Researcher: The target is the tail fiber assembly protein from Pseudomonas.

Target sequence: MTNHKHTPGPWEVLNETEVFTGLGADSGDGVKALPSDGWMIADCGDCVTFTEIGPAELSRDLRRANAKLIAAAPALLAGLTEAAAQLRKYETLHRAKGTADSLAKAEVNAELAARFEKTIATATA

Starting binder sequence: MSEEEFEKLLKEFEAELEELEGDVEEAEAEVEAGGDSIELFFELRKIRKELQKLNRKVVNEIKDPEIRAEFMERIDKLIDQIEELIEML

Here is the predicted structure of the unmutated complex.
Amino acid sequence: MTNHKHTPGPWEVLNETEVFTGLGADSGDGVKALPSDGWMIADCGDCVTFTEIGPAELSRDLRRANAKLIAAAPALLAGLTEAAAQLRKYETLHRAKGTADSLAKAEVNAELAARFEKTIATATA
Amino acid sequence: MSEEEFEKLLKEFEAELEELEGDVEEAEAEVEAGGDSIELFFELRKIRKELQKLNRKVVNEIKDPEIRAEFMERIDKLIDQIEELIEML
Repeated sequence: MTNHKHTPGPWEVLNETEVFTGLGADSGDGVKALPSDGWMIADCGDCVTFTEIGPAELSRDLRRANAKLIAAAPALLAGLTEAAAQLRKYETLHRAKGTADSLAKAEVNAELAARFEKTIATATA
Repeated sequence: MSEEEFEKLLKEFEAELEELEGDVEEAEAEVEAGGDSIELFFELRKIRKELQKLNRKVVNEIKDPEIRAEFMERIDKLIDQIEELIEML
């Protein structure tokens, strides 16, 4: 079991613009929410800035879209991690075959895996 | 949950929602009367947040899907109203 540095998923959107864990979730630090509650991860409604004409907030559509993207983060990370592992598996198989064609394919898989791994490392540092 | 406990829960949610409906009505009147737009912007955002908190309780605690949907629809309409009012400022 790997311990990660963020609150475990899945995360979900409530009220269109708020991102929460599921009910009763562990923070990731051993602190559990009550069975009737979850942890708030992000409030995309908390988005006020000041402009030349006064305070403003992101449009409703943008707040909704941001919440959906943020809520998807654990699933996206898991999917990217699986994809990188699969690419490394194919790289290994191609290198074992050792033909010129297979080695070229290994390099393609290795390059893509490395890009995904860099993104994963950024999200999990 | 007993019928008595469920009825008490519904009365509490109804009372809280009625208070927030009144808050929206008062804020709308102030917008219409040309009140301070900065003060109203933050007041409307505060009411919207309280409606979102209430909606979360409704979603998590009302088990009857028809009653739950009725509360959620009323809350959604108030939030739509607030979004419109904020755009007018």

All structures and binding outcomes here are computed predictions, and none has been measured.

What does F42W/R56Q, on binder helix 2, do in the first round?

Modeller: It ranks lower than the start, which remains the template. Phe42 rests against target Val48 and Pro55, whereas tryptophan keeps only Val48, and binder Ile38 also loses Pro55. Gln56 retains arginine's contact with target Phe20 but loses Leu14. Binder Gln52 gains a hydrogen bond to the target's Asn15 backbone, but reduced packing at either site may outweigh it.

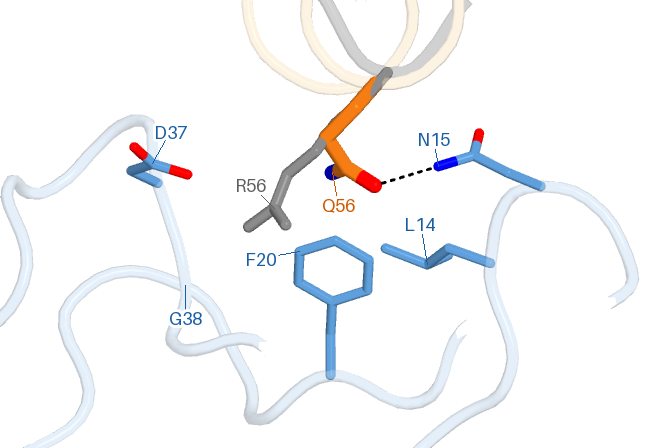
R56Q near target Leu14 and Phe20, with the old side chain gray, the new one orange and target residues blue. Dashes in these pictures mark polar contacts in a single prediction; some don't hold up in repeat predictions, and the text doesn't count them.

Researcher: And F42L alone?

Modeller: That ranks lower too. Leucine loses steady contact with target Val48 and Pro55. It is still hydrophobic, so this patch probably needs phenylalanine's reach and shape.

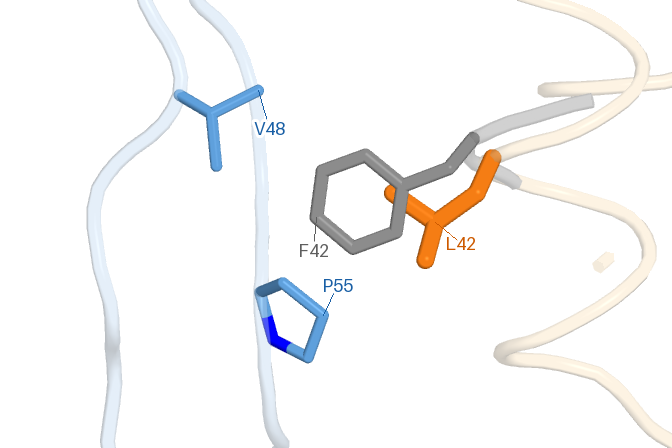
F42L beside target Val48 and Pro55.

Researcher: What about Q52S, further along helix 2?

Modeller: The design ranks lower. Glutamine touches target Asn15 and Glu18 and hydrogen-bonds to Thr17. Serine keeps only the Asn15 contacts, including a backbone hydrogen bond, and seems too short to span the site.

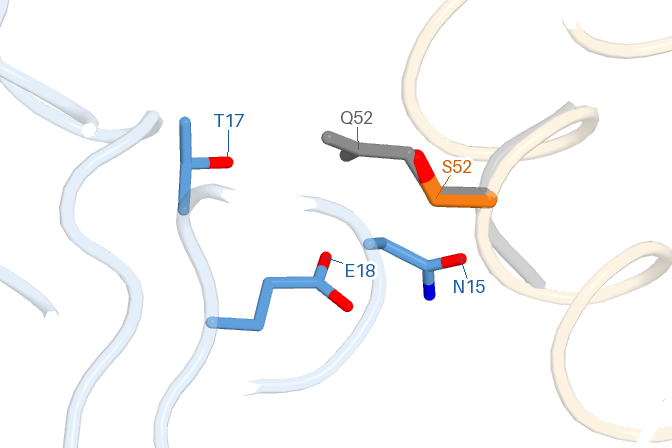
Q52S with target Asn15, Thr17 and Glu18.

Researcher: How does K49N/N55I, on the same helix, fare?

Modeller: It ranks far lower, with no reliable placement on the target. In the template, Lys49 forms salt bridges with target Glu18 and Asp43, and Asn55 hydrogen-bonds to target Asn15. Losing either the charge or the amide could be responsible.

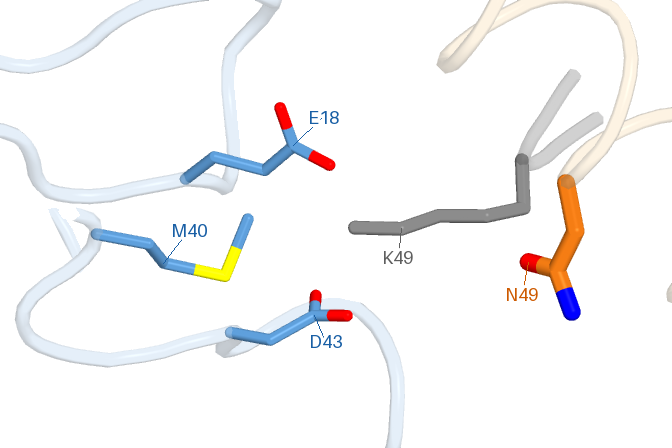
K49N near target Glu18, Met40 and Asp43.

Researcher: F41Q/E83Q spans helices 2 and 3. What happens?

Modeller: The pair ranks far lower, and its binding mode is uncertain. Phe41 normally nestles against target Val48, Pro55, Ala56 and Glu57, while Glu83 touches target Arg60 and pairs with Arg63. The glutamines remove both an aromatic surface and a charge, so the cost cannot be apportioned.

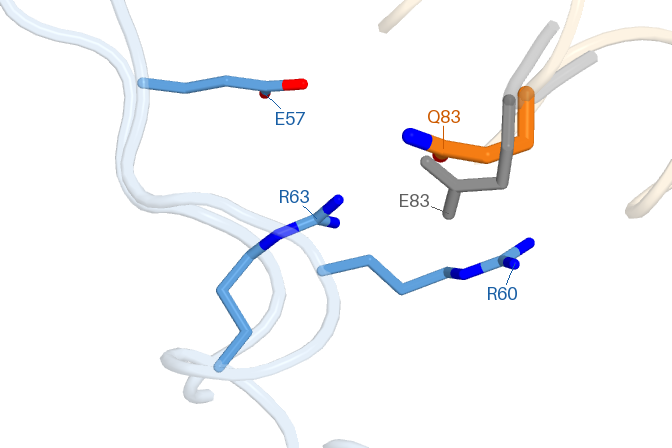
E83Q near target Glu57, Arg60 and Arg63.

Researcher: And M88Q, near the end of helix 3?

Modeller: It ranks about level, so the template stays. Neither side chain consistently meets the target, which probably explains the indifference.

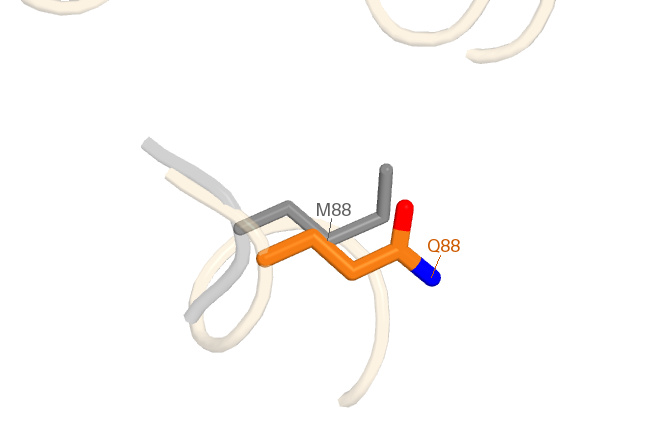
M88Q, with no target residue close enough to draw.

Researcher: What comes of R56Y/I79V?

Modeller: This ranks higher and becomes the template. Tyr56 keeps the packing against target Leu14 and Phe20 and adds hydrogen bonds to Asp37 and the Gly38 backbone, although binder Asn60 loses its bond to the target's Ser36 backbone. Position 79, on helix 3, only grazes target Arg60 before and after. Tyrosine's ring and hydroxyl offer the likelier explanation, but the changes are not separated.

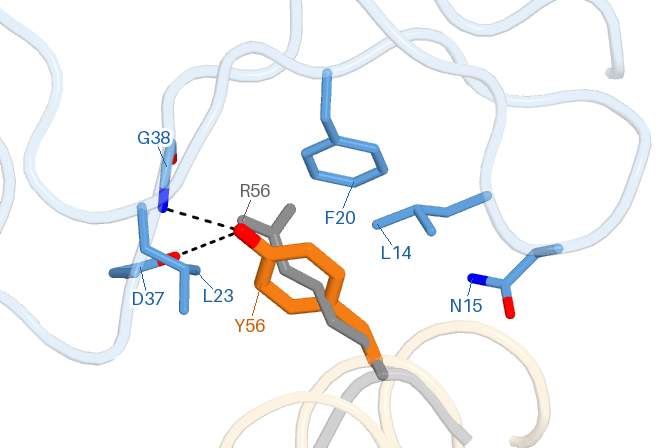
R56Y among target Leu14, Phe20, Asp37 and Gly38.

Researcher: Next is F41P/E61R, both on helix 2.

Modeller: That ranks far lower than the new template and yields no dependable complex. Proline removes the ring lying against target Val48 and Pro55 and may distort the helix. Glu61 has no lasting target contact, though reversing its charge could also matter.

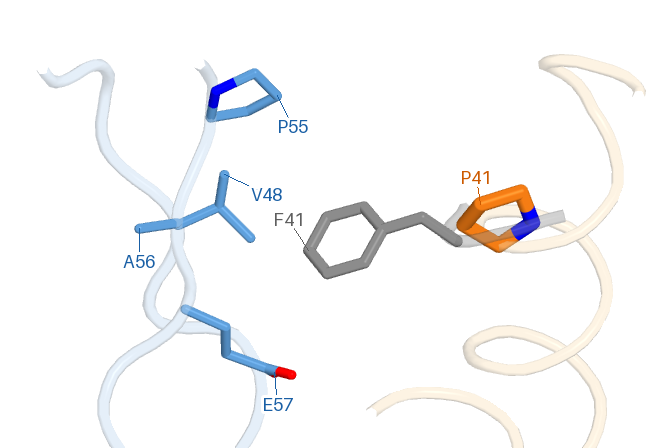
F41P beside target Val48, Pro55, Ala56 and Glu57.

Researcher: How about R45Q/Y56H?

Modeller: It ranks far lower, leaving the binder's placement unresolved. Arg45, on helix 2, hydrogen-bonds to the target's Gly45 backbone, leans on Val48 and forms a salt bridge with Glu57. Glutamine lacks that charge, and histidine may fall short of tyrosine's hydrogen-bond partners.

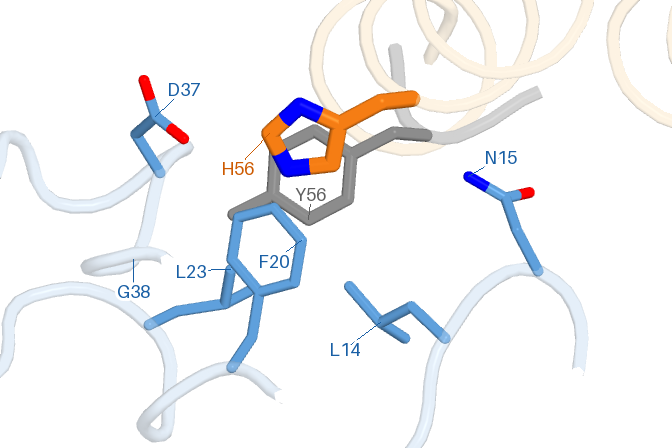
Y56H near target Leu14, Phe20, Asp37 and Gly38.

Researcher: And R48K/Q52K, also on helix 2?

Modeller: Far lower in rank, without a trustworthy arrangement. Arg48 pairs with target Glu57 in the template, and lysine keeps the charge but alters its geometry. Lys52 puts a positive charge where a neutral amide meets target Asn15, Thr17 and Glu18. Either change could upset the fit.

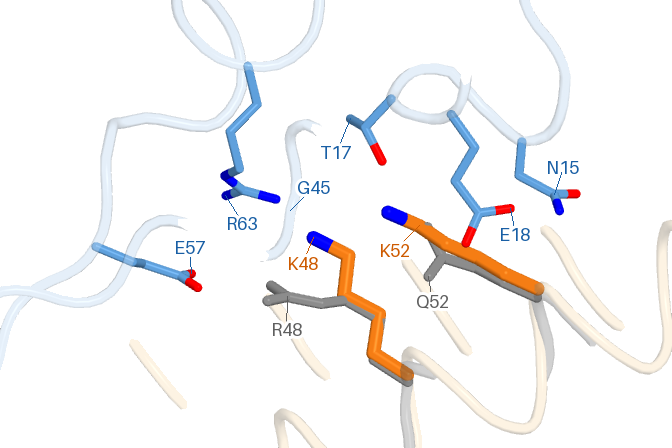
R48K/Q52K laid onto the template's pose, near target Asn15, Glu18, Glu57 and Arg63.

Researcher: What does R48E/Y56P give?

Modeller: A far lower ranking, and no reliable contacts to inspect. Glu48 would be expected to repel target Glu57, arginine's partner. Pro56 gives up tyrosine's ring and hydroxyl and may also bend helix 2.

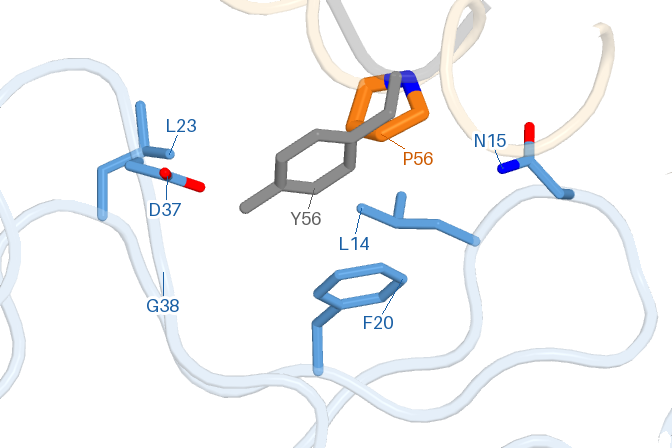
Y56P laid onto the template's pose, by target Leu14, Phe20 and Asp37.

Researcher: And R48H/Y56N at those same positions?

Modeller: This also ranks far lower and cannot be docked with confidence. Mostly neutral histidine is probably a poor partner for target Glu57, while asparagine offers little surface to cover target Leu14 and Phe20.

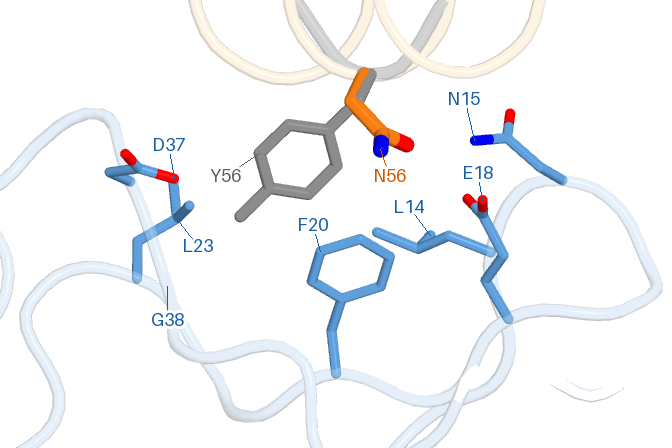
Y56N overlaid on the template's pose, near target Leu14, Phe20 and Asp37.

Researcher: Where does E28Q/Y56R land?

Modeller: It ranks lower. Arg56 touches target Phe20 and forms a salt bridge with Glu18, and binder Asn60 regains its bond to target Ser36. However, tyrosine's contacts with target Leu14, Asp37 and Gly38 disappear. Position 28, on helix 1, has no stable target partner either way, so this supports tyrosine's value without quite isolating it.

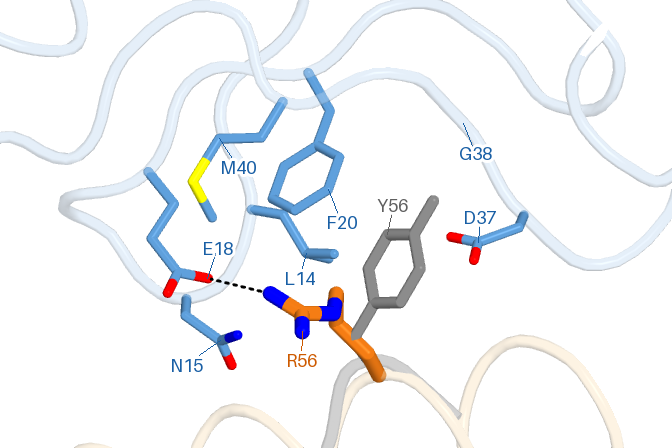
Y56R among target Leu14, Glu18, Phe20 and Asp37.

Researcher: What about E16A/E61Q, on helices 1 and 2?

Modeller: The design ranks higher, and both changes enter the template. Neither position steadily engages the target before or after. The binder becomes less negative, but the contacts do not explain the gain.

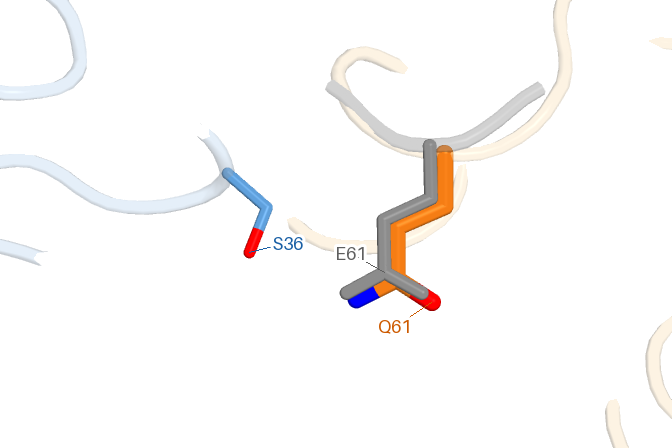
E61Q near target Ser36.

Researcher: How does the round with R45N/Y56L go?

Modeller: It ranks far lower, with the complex poorly defined. Asparagine lacks the length and charge that let Arg45 engage target Gly45, Val48 and Glu57. Leucine's side chain cannot hydrogen-bond to target Asp37 or Gly38. Both losses may contribute.

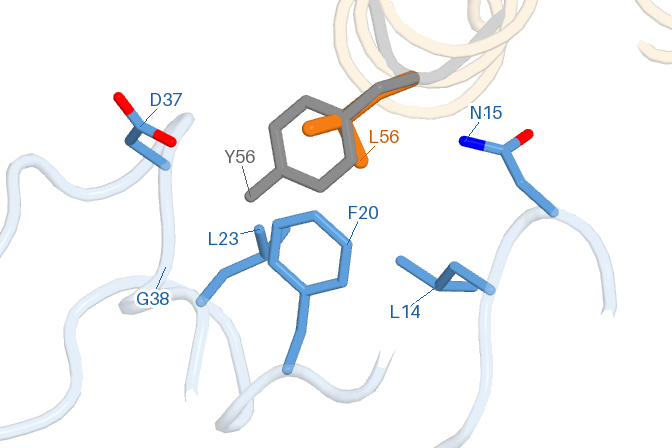
Y56L laid onto the template's pose, beside target Phe20, Asp37 and Gly38.

Researcher: And Y56P/E83V?

Modeller: That pair ranks far lower and finds no convincing position on the target. Proline again removes the tyrosine and may strain the helix, while valine cannot reproduce Glu83's salt bridge to target Arg63.

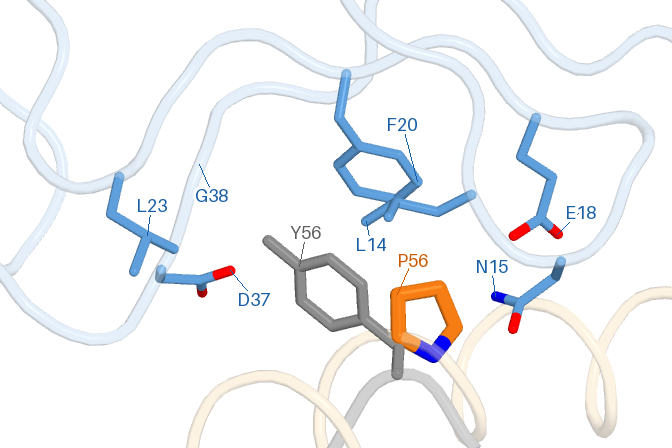
Y56P with target Leu14, Phe20, Asp37 and Gly38.

Researcher: What happens with I38V/R48E?

Modeller: It ranks far lower, with an unreliable binding geometry. Ile38, on helix 2, touches target Pro55, which the shorter valine might miss. Repulsion between Glu48 and target Glu57 is plausible too, though R48E is not isolated here.

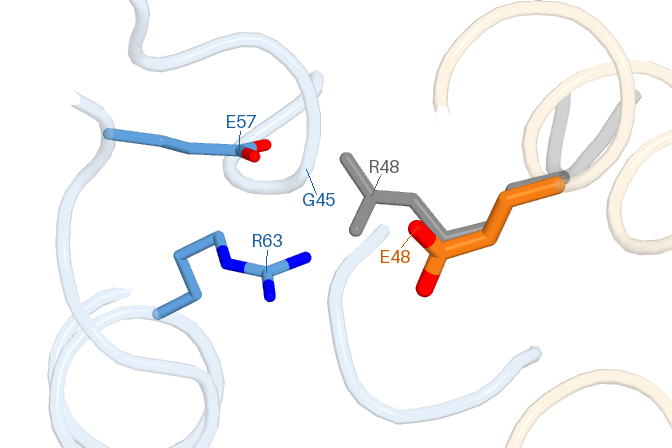
R48E near target Gly45, Glu57 and Arg63.

Researcher: How does Q52K/D80E compare?

Modeller: It ranks far lower, although the contacts largely survive. Glu80, on helix 3, preserves aspartate's salt bridge with target Arg60. Lys52 retains the contacts with target Asn15, Thr17 and Glu18 but brings its positive charge near target Arg63. Repulsion would fit both designs containing Q52K, though each carries another change.

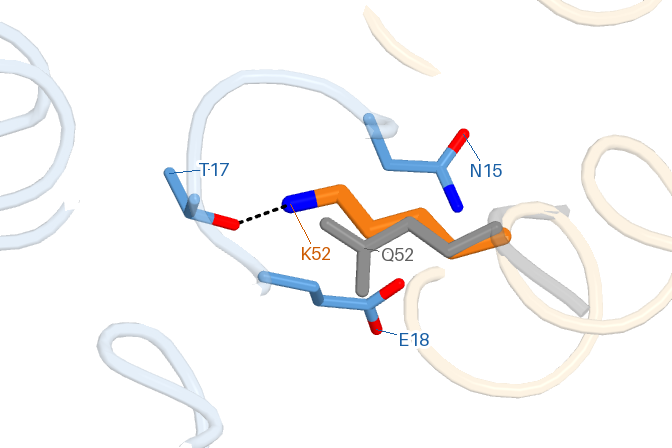
Q52K beside target Asn15, Thr17 and Glu18.

Researcher: And Q52H by itself?

Modeller: It ranks higher and becomes the template. Histidine keeps the backbone hydrogen bond with target Asn15 and the packing against Asn15 and Glu18, while trading the hydrogen bond to Thr17 for one to Glu18. Its polar ring may supply the reach serine lacks without lysine's full charge.

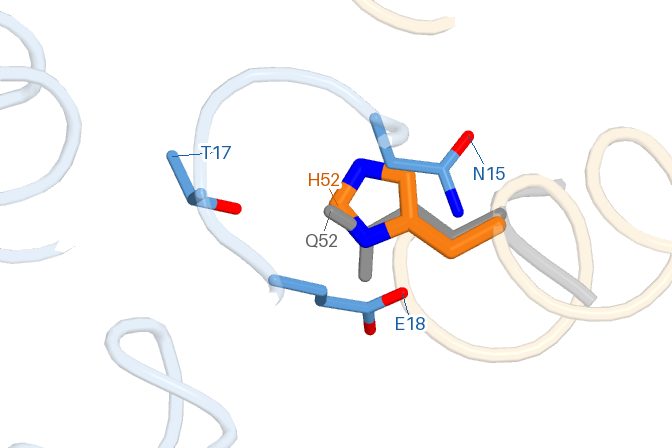
Q52H beside target Asn15, Thr17 and Glu18.

Researcher: Which design is best overall?

Modeller: This last template, carrying E16A/Q52H/R56Y/E61Q/I79V. It ranks far higher than the start, and its interface is predicted with confidence.

Final binder sequence: MSEEEFEKLLKEFEAALEELEGDVEEAEAEVEAGGDSIELFFELRKIRKELHKLNYKVVNQIKDPEIRAEFMERIDKLVDQIEELIEML

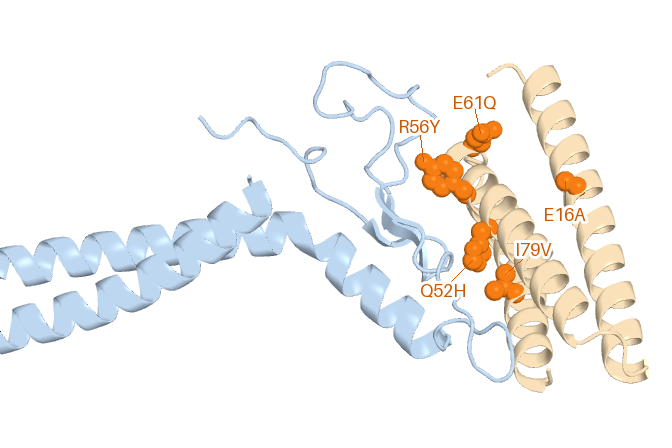
The final complex, with the target pale blue, the binder pale orange and side chains that differ from the start as orange spheres.

Researcher: So what does this target want from a binder?

Modeller: The predictions favor an interface carried mainly by helix 2. At one end, hydrophobic Ile38, Phe41 and Phe42 cover the target's Val48 and Pro55 patch. In the middle, positive Arg45 and Arg48 meet target Glu57, and Lys49 meets target Glu18 and Asp43.

Further along, they favor histidine at 52 against target Asn15 and Glu18, with binder Asn55 also bonding to Asn15. Tyrosine appears to suit position 56, where it can both cover target Leu14 and Phe20 and hydrogen-bond to Asp37 and Gly38. On helix 3, acidic Asp80 and Glu83 complement target Arg60 and Arg63.

Single changes argue against leucine at 42 and serine at 52. Paired changes suggest, less certainly, avoiding lysine at 52, proline within helix 2, and loss or reversal of the charges that form the salt bridges.